# Designing a minibinder against a Treponema RimI-like acetylase

How do you fit a small protein to a surface where acidic and basic side chains sit among aromatic rings and a stretch of helix bearing alanine and glycine? Charges need partners if they are to give up their water, while nonpolar patches need a matching shape. That is the problem at this site on the ribosomal protein S18 acetylase RimI-like enzyme from Treponema.

The target sequence is: MKQFIVDNMLIKKCSLSDVEELAQLNKLLIKDEKSDNTMNIEELKARMHGFLENDYAAYFFMEENKIIGYALVRHTSNPMYLRQFYIDRNFRRQGKGRAALKVLLKELKTDKIDIEVLSWNEAAIKFWESCGFIERSRYMRLEK

The starting minibinder, 86 residues long, is: GIREEAEEVLERFKSGETSPEEAIREMIKVILKLESMLHRPQHPGVDKIQVKAYFLLLEAGKKSREEIEEEMEEIAREILEILDEL

Here is the predicted structure of the unmutated complex.
């Protein structure tokens, strides 16, 4: 049954030794969101290293000893802030994103968390809404 | 506030009170405080100065004190520009 696969997801808290792999996943997330972030891999590694040395913690989502995604959380804010959340495209269907959020919230021991989503990312918006997230603000820019 | 903290980091470094590594790490903390006070969590300008500061930290042993001071002043100026936008 499809639920057994989702229920077997494990979470691993990352250390500084995971920065290289986290940065590679971050590059994929930027591509998927169609973000205008142009950082190269060395810049992403430097930023990730800074995140983990300070107020952020990162977590791998694992199935069958494979990393299928990650989360980056600012744990010193209340609510906590989920800055990055990524599931590999090959694993996205069949509830994997919702399962990942569930194990993450259990690991963090919280039922409240903030996210930010790009306005053109309709699939992600629908996903977060389906998980019960409610919009709190809009960021708008005038381009002349 | 953030403005005063950034200025104090620079002042302590210029006076010789802090080493280059200490000063840069203090500035990184100021940048992260700026991020946390923004009610819009991901700011491209903040991301860029975080990277500038961390690369400066990694390269500090290869740079003169004057070069480090100039880059720290630039980072502080960018912090103030972000504050002024809000």
């Amino acid at each position: 049954m499809k639920q057994f696969i989702v229920d077997n997801m494990l979470i691993k808290k990352c250390s500084l030794s995971d920065v290289e792999e986290l940065a590679q996943l971050n590059k994929l997330l930027i591509k998927d969101e169609k973000s205008d972030n142009t950082m190269n891999i060395e810049e992403l590694k430097a930023r990730m290293h800074g995140f983990l040395e300070n107020d952020y913690a990162a977590y791998f989502f694992m199935e069958e000893n494979k990393i299928i995604g990650y989360a980056l959380v600012r744990h010193t804010s209340n609510p906590m802030y989920l800055r990055q959340f990524y599931i590999d495209r090959n694993f996205r269907r069949q509830g994997k994103g919702r399962a990942a959020l569930k194990v993450l919230l259990k690991e963090l021991k919280t039922d409240k968390i903030d996210i930010e989503v790009l306005s053109w990312n309709e699939a992600a918006i629908k996903f977060w809404e389906s998980c019960g997230f409610i919009e709190r603000s809009r960021y708008m820019r005038l381009e002349k | 506030g953030i403005r005063e903290e950034a200025e104090e980091v620079l002042e302590r470094f210029k006076s010789g009170e802090t080493s280059p590594e200490e000063a840069i790490r203090e500035m990184i903390k100021v940048i992260l405080k700026l991020e946390s006070m923004l009610h819009r969590p991901q700011h491209p300008g903040v991301d860029k100065i975080q990277v500038k500061a961390y690369f400066l930290l990694l390269e500090a042993g290869k740079k003169s004190r004057e070069e480090i001071e100039e880059e720290m002043e630039e980072i502080a100026r960018e912090i103030l520009e972000i504050l002024d936008e809000l």

All structures and binding outcomes here come from prediction, not from measurement.

In the starting model, binder helix 2 pairs Arg25 with target Glu53 and Glu35 with target Arg74 and Arg83. The following loop lies against target Tyr81, Glu116 and Tyr139, and helix 3 runs along the target helix carrying Ala46, Arg47 and His49. Each variant is made from, and compared with, the best design so far, which I call the template.

## 1. Methionine in place of Leu32, phenylalanine in place of Gln42

These substitutions together give a worse predicted binder. In the template, Leu32 on helix 2 rests against target Asn54. Gln42, in the loop, hydrogen-bonds to target Tyr81 and the backbone of Arg83, which a phenylalanine side chain cannot do. That is a plausible cost, but the variant cannot be placed reliably on the target, and neither substitution is tested alone. The starting design remains the template.

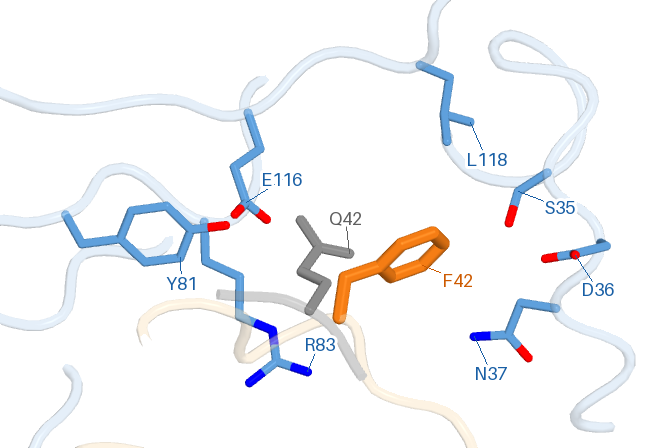
Phenylalanine in place of Gln42 near target Tyr81, Arg83 and Glu116, with the old side chain gray, the new one orange and target residues blue. In every panel, a dashed line is a polar contact in that particular model; the text counts only contacts that most of the models share.

## 2. Threonine in place of Tyr54

With threonine at 54, the binder is predicted to hold the target more tightly than the template does. The tyrosine, on helix 3, lies across target Ala46, His49 and Gly50 and hydrogen-bonds to His49 and Glu53. Threonine touches only Ala46, yet packing appears elsewhere: binder Leu32 meets target Phe51, Gln50 meets target Arg47, and Leu58 meets target Ala46.

My inference is that the smaller side chain lets the helices settle together differently, and that this outweighs the lost hydrogen bonds. Thr54 is carried forward.

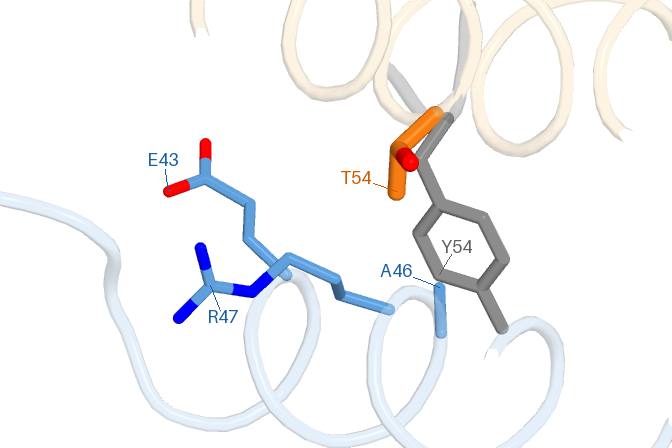
Threonine in place of Tyr54 near target Glu43, Ala46 and Arg47, with the old binder overlaid on the new pose.

## 3. Asparagine in place of Thr54

For asparagine at the same position, the computed binding verdict is neutral. It sits against target Ala46 just as threonine does, with some reshuffling of contacts elsewhere. Both residues are compact and polar, which suggests that modest size matters more here than threonine's particular branched shape. The template keeps Thr54.

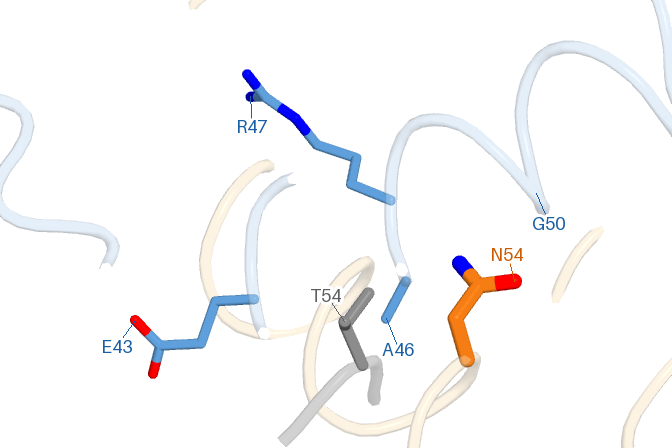
Asparagine in place of Thr54, with target Glu43, Ala46, Arg47 and Gly50.

## 4. Phenylalanine in place of Leu58

Predicted binding strength for the Phe58 variant seems higher than for the template. One turn along helix 3 from Thr54, the leucine touches target Glu43 and Ala46, whereas phenylalanine touches Ala46 and His49. An aromatic ring offers a broad surface to a histidine, which may explain the gain. Binder Arg40 also picks up a hydrogen bond to target Tyr139, though it comes close to the like charge of target Arg141. Phe58 joins the template.

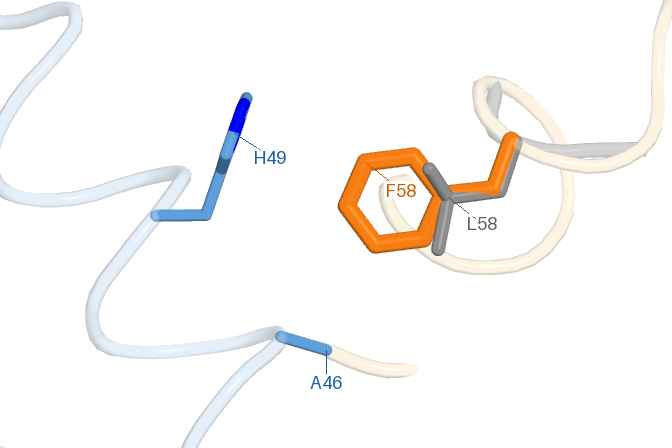
Phenylalanine in place of Leu58 beside target Ala46 and His49, with the old binder overlaid on the new pose.

## 5. Tyrosine in place of Thr54

Restoring tyrosine, now alongside Phe58, gives a far worse binder in the prediction. The ring reaches beyond target Ala46 to Arg47, Gly50 and Phe51, which looks attractive locally. However, binder Leu32 loses target Phe51, Arg40 loses its hydrogen bond to target Tyr139, and Asp47 stops packing against target Arg47. A bulky residue here appears to make its contacts at the expense of the wider interface. Thr54 stays.

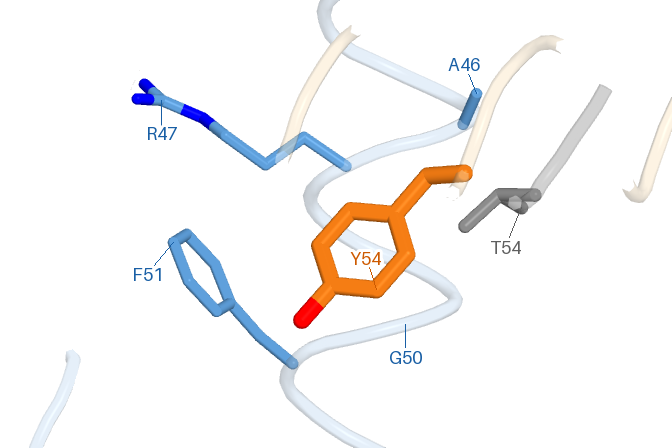
Tyrosine in place of Thr54, with target Ala46, Arg47, Gly50 and Phe51.

## 6. Aspartate in place of Glu35, arginine in place of Pro41

After both substitutions, the binder is expected to grip the target more tightly than the template does. On helix 2, the shorter Asp35 keeps the salt bridge to target Arg83 but gives up glutamate's contacts with Tyr56 and Arg74. In the loop, Pro41 lies against target Tyr81, while Arg41 lies against Tyr139. Neighboring Gln42 loses its hydrogen bonds to target Tyr81 and Arg83.

These contacts do not readily explain the gain. Removing proline may let the loop rearrange, but neither substitution can be credited alone. Both are carried forward.

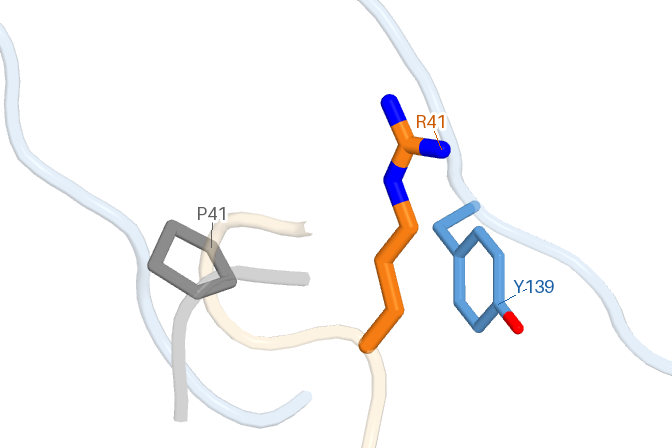
Arginine in place of Pro41 beside target Tyr139, with the old binder overlaid on the new pose.

## 7. Serine in place of Leu32

For serine at 32, the predicted binding verdict is strongly unfavorable. Leucine covers target Phe51 and Asn54, while serine reaches only Asn54. Binder Gln50 also lets go of target Arg47. A small hydroxyl side chain is a poor partner for a phenyl ring, so lost hydrophobic packing is the likely cause. Leu32 is retained.

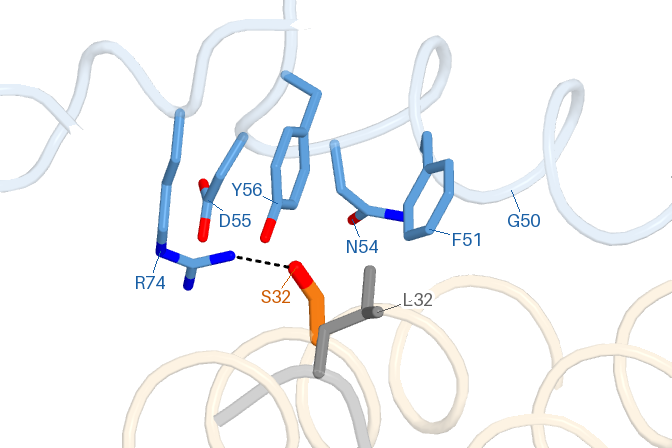
Serine in place of Leu32, with target residues including Phe51, Asn54 and Tyr56.

## 8. Tyrosine in place of Gln50

Computed binding strength for the Tyr50 variant seems much lower than for the template. Gln50, on helix 3, lies against target Arg47 and hydrogen-bonds to its backbone. The variant yields no trustworthy arrangement of the complex, so I can only suggest that a rigid ring is a poor stand-in for a flexible amide so near the target's main chain. The template is unchanged.

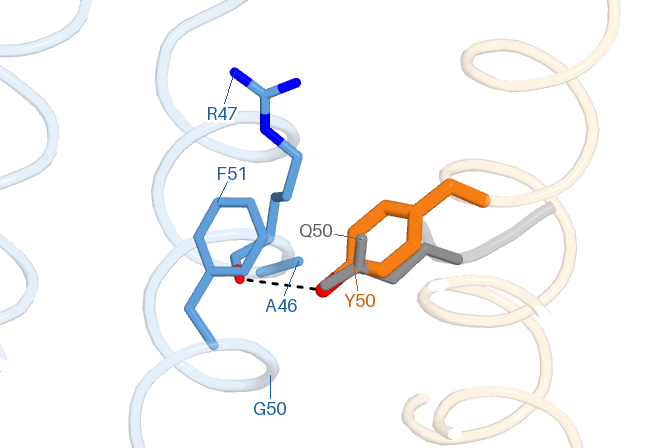
Tyrosine in place of Gln50, with target Ala46, Arg47, Gly50 and Phe51.

## 9. Tyrosine in place of Arg25

Tyrosine at 25 makes a much worse predicted binder. The arginine on helix 2 forms a salt bridge with target Glu53, whereas tyrosine hydrogen-bonds to that residue's backbone. A neutral bond to the main chain apparently does not make up for pairing with the carboxylate. Arg25 stays.

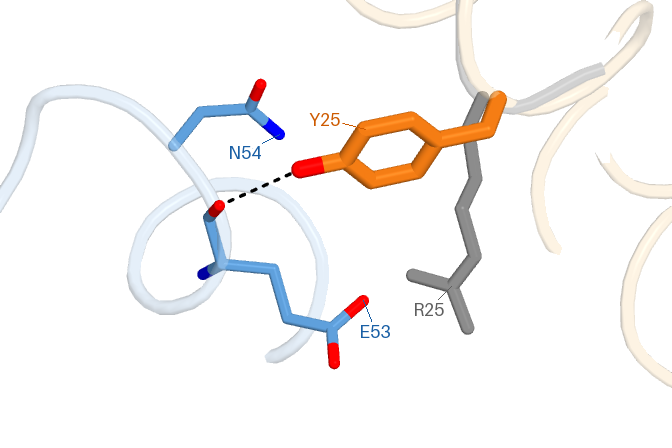
Tyrosine in place of Arg25, with target Glu53 and Asn54.

## 10. Glycine in place of His39, alanine in place of Thr54

With both side chains trimmed, the modelled binder holds on far more loosely than the template does. His39, in the loop, packs against target Glu116 and hydrogen-bonds to it, while glycine only grazes Glu116 and Tyr81. Ala54 still touches target Ala46, but binder Phe55 loses that residue, and Gln50 loses its hydrogen bond to target Arg47.

A looser loop, a shifted helix 3 or both could be responsible. Neither substitution is kept.

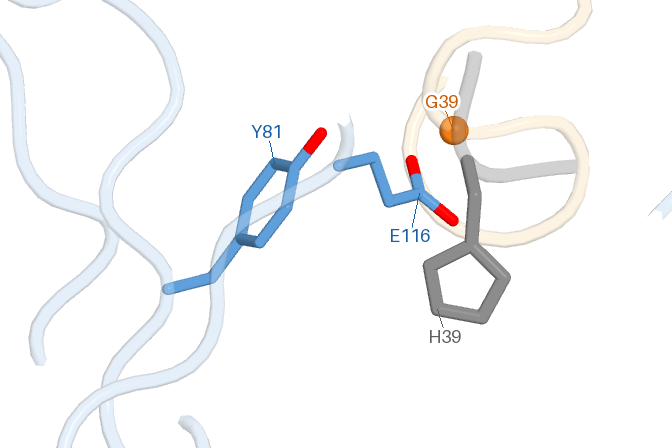
Glycine in place of His39, with target Tyr81 and Glu116.

## 11. Glutamate in place of Asp47

Looking at glutamate here, the predicted verdict on binding is unfavorable. Asp47, on helix 3, forms salt bridges with target Arg47 and Arg83. Glutamate keeps the Arg47 bridge and the packing against target Met39 but loses Arg83, and new contacts from binder Gln50 and Val51 do not compensate. Since the charge is the same, the extra methylene probably moves the carboxylate away from where both arginines can share it. Asp47 remains.

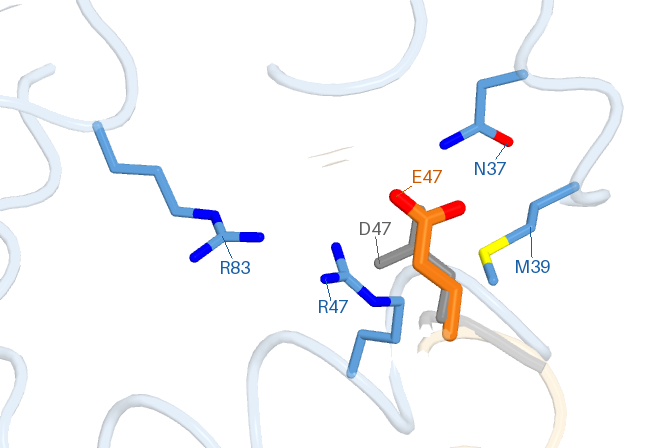
Glutamate in place of Asp47, with target Asn37, Met39, Arg47 and Arg83.

## 12. Aspartate in place of Arg25

Expected binding strength for the Asp25 variant is far below the template's. The salt bridge to target Glu53 disappears, and aspartate finds no lasting contact of its own. It is much shorter than arginine and has the same charge as Glu53, so both reach and electrostatics probably count against it. The template keeps arginine.

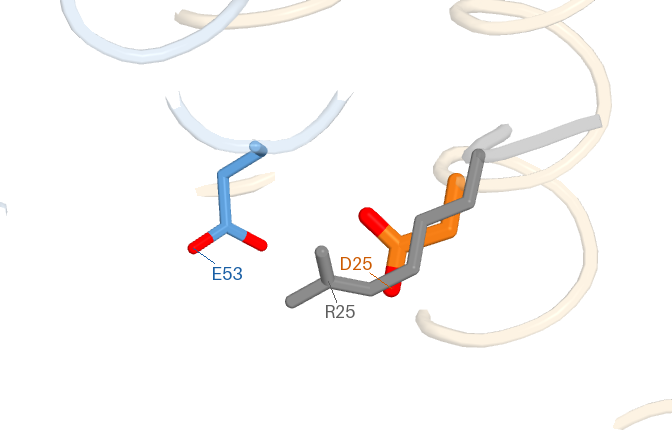
Aspartate in place of Arg25, with target Glu53.

## 13. Arginine in place of Ser36, tyrosine in place of Gln50

This pair gives a far worse computed binder. On helix 2, Arg36 preserves serine's contact with target Arg74 and adds a salt bridge to Asp55. Tyr50 extends glutamine's packing and backbone hydrogen bonding from target Arg47 to Gly50 and Phe51 as well.

The richer contacts do not explain the outcome. Tyr50 is the natural suspect because it fares badly alone in variant 8, which leaves the effect of Arg36 unknown. Both are dropped.

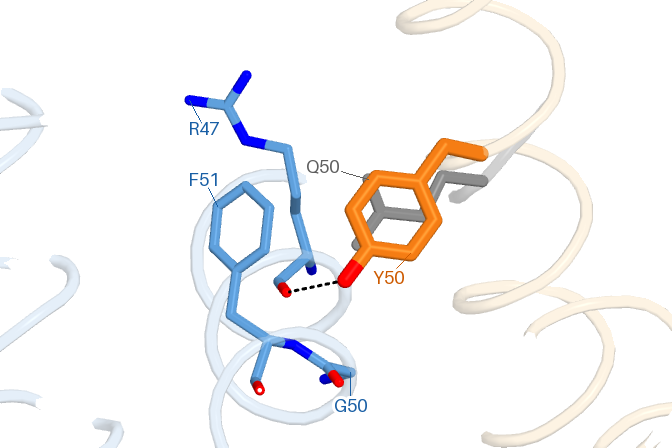
Tyrosine in place of Gln50, with target Arg47, Gly50 and Phe51.

## 14. Histidine in place of Arg25

With histidine at 25, the binder is predicted to hold on more loosely than the template does. Histidine only brushes target Glu53, and the salt bridge is gone. It is shorter than arginine and mostly uncharged at neutral pH. The penalty is smaller than for tyrosine or aspartate, but all three results point to a need for a long, positive side chain. Arg25 stays again.

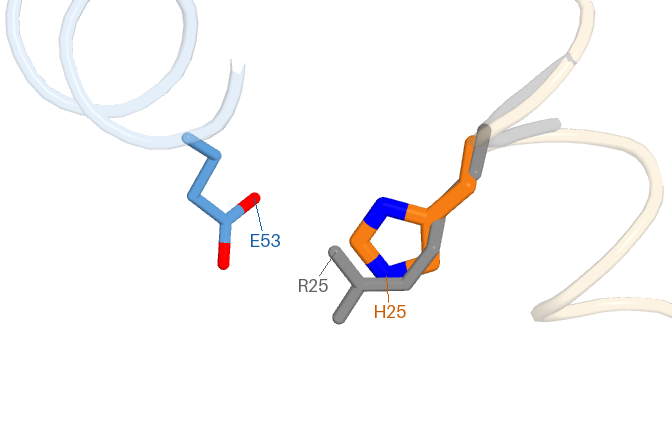
Histidine in place of Arg25, with target Glu53.

## 15. Alanine in place of Asp35

For alanine at 35, the modelled binding verdict is heavily unfavorable. Removing the carboxylate removes the salt bridge to target Arg83, and alanine makes no stable contact. Binder Gln42 gains a hydrogen bond to target Asn37, and Lys48 a salt bridge to target Glu43, without rescuing the design. Both glutamate and aspartate pair with Arg83 from this position, so the acid appears to be the important feature. Asp35 is retained.

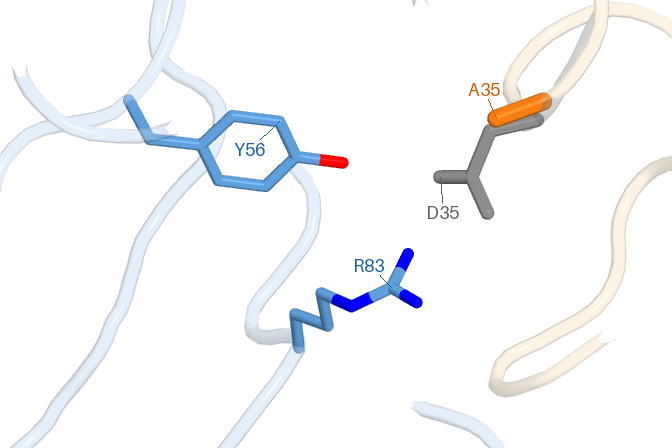
Alanine in place of Asp35, with target Tyr56 and Arg83.

## 16. Serine in place of His43, tyrosine in place of Thr54

Predicted binding strength for this double variant seems far lower than for the template. Loop position 43 has no persistent target contact as either histidine or serine. Tyr54 trades threonine's contact with target Ala46 for packing and a hydrogen bond with His49. Variants 2 and 5 make tyrosine the likelier cause, although an indirect effect of Ser43 on the loop cannot be excluded. Neither is carried forward.

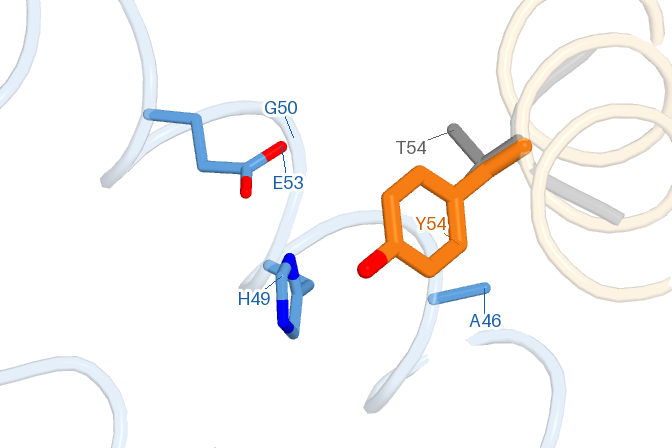
Tyrosine in place of Thr54, with target Ala46, His49, Gly50 and Glu53.

## 17. Glutamate in place of Gln50

Glutamate at 50 is predicted to make a much worse binder. No dependable bound structure emerges, so the reasoning rests on the template. Glutamine's amide can donate a hydrogen bond to the backbone of target Arg47. Glutamate has nearly the same shape, but it lacks that donor and brings a charge that is costly to bury. With the tyrosine result, this suggests that both shape and chemistry matter here. Gln50 stays.

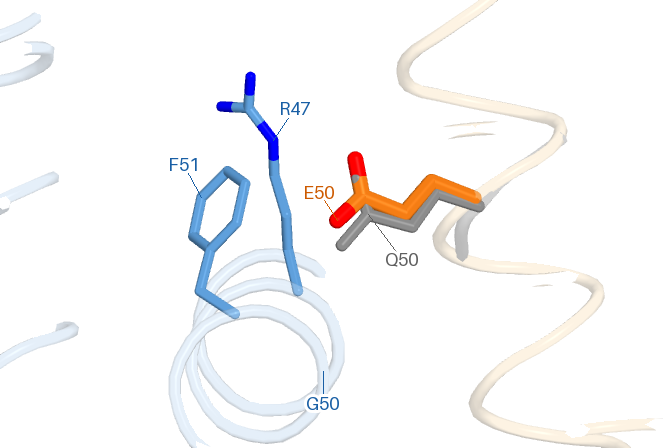
Glutamate in place of Gln50, with target Arg47, Gly50 and Phe51.

## 18. Isoleucine in place of Gln42, methionine in place of Phe58

After these substitutions, the computed hold on the target is far looser than the template's. Position 42 is marginal either way, with glutamine skimming target Arg141 and isoleucine skimming Glu116. Phe58 rests against target His49, whereas methionine makes only glancing contact with Ala46. Losing the ring contact would fit variant 4, but a branched isoleucine could also disturb the loop, and the two effects are not separated. The template stands.

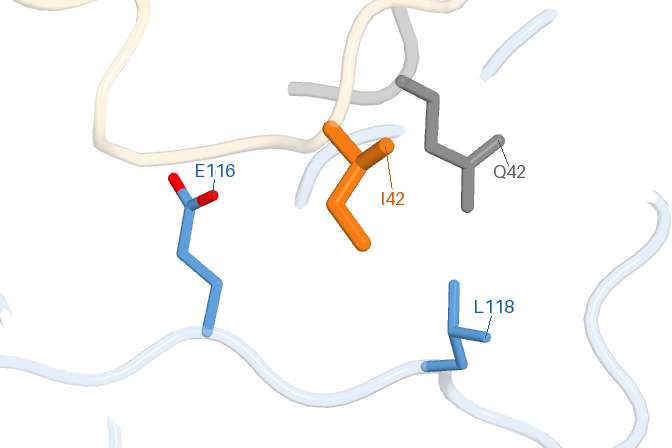
Isoleucine in place of Gln42 near target Glu116 and Leu118, with the old binder overlaid on the new pose.

## What this target wants from a binder

The best design overall is variant 6: GIREEAEEVLERFKSGETSPEEAIREMIKVILKLDSMLHRRQHPGVDKIQVKATFLLFEAGKKSREEIEEEMEEIAREILEILDEL

It carries aspartate in place of Glu35, arginine in place of Pro41, threonine in place of Tyr54 and phenylalanine in place of Leu58. It is predicted to bind far better than the starting design, and its interface is modelled with confidence.

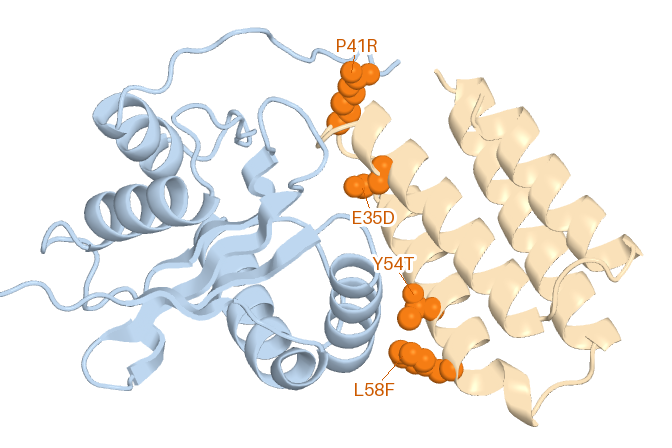
The whole final complex, with the target pale blue, the binder pale orange and the side chains that differ from the start as orange spheres.

The predictions favor complementary charges with suitable reach: a long, positive Arg25 for target Glu53, an acid at 35 for target Arg83, and a short Asp47 shared between target Arg47 and Arg83. For packing, they favor hydrophobic Leu32 against target Phe51 and aromatic Phe58 against target His49. Close to the target helix, they prefer glutamine's neutral amide at 50 and a compact threonine or asparagine at 54. In the loop, His39 meets target Glu116 and Arg41 meets target Tyr139, though the evidence for each comes only from paired substitutions.

The predictions argue against tyrosine at 50 or 54, an acid at 50, a longer acid at 47, a small polar residue at 32, and removing the charge at 25 or 35. Be especially wary of large rings at 50 and 54, where a side chain can gain contacts while predicted binding gets worse.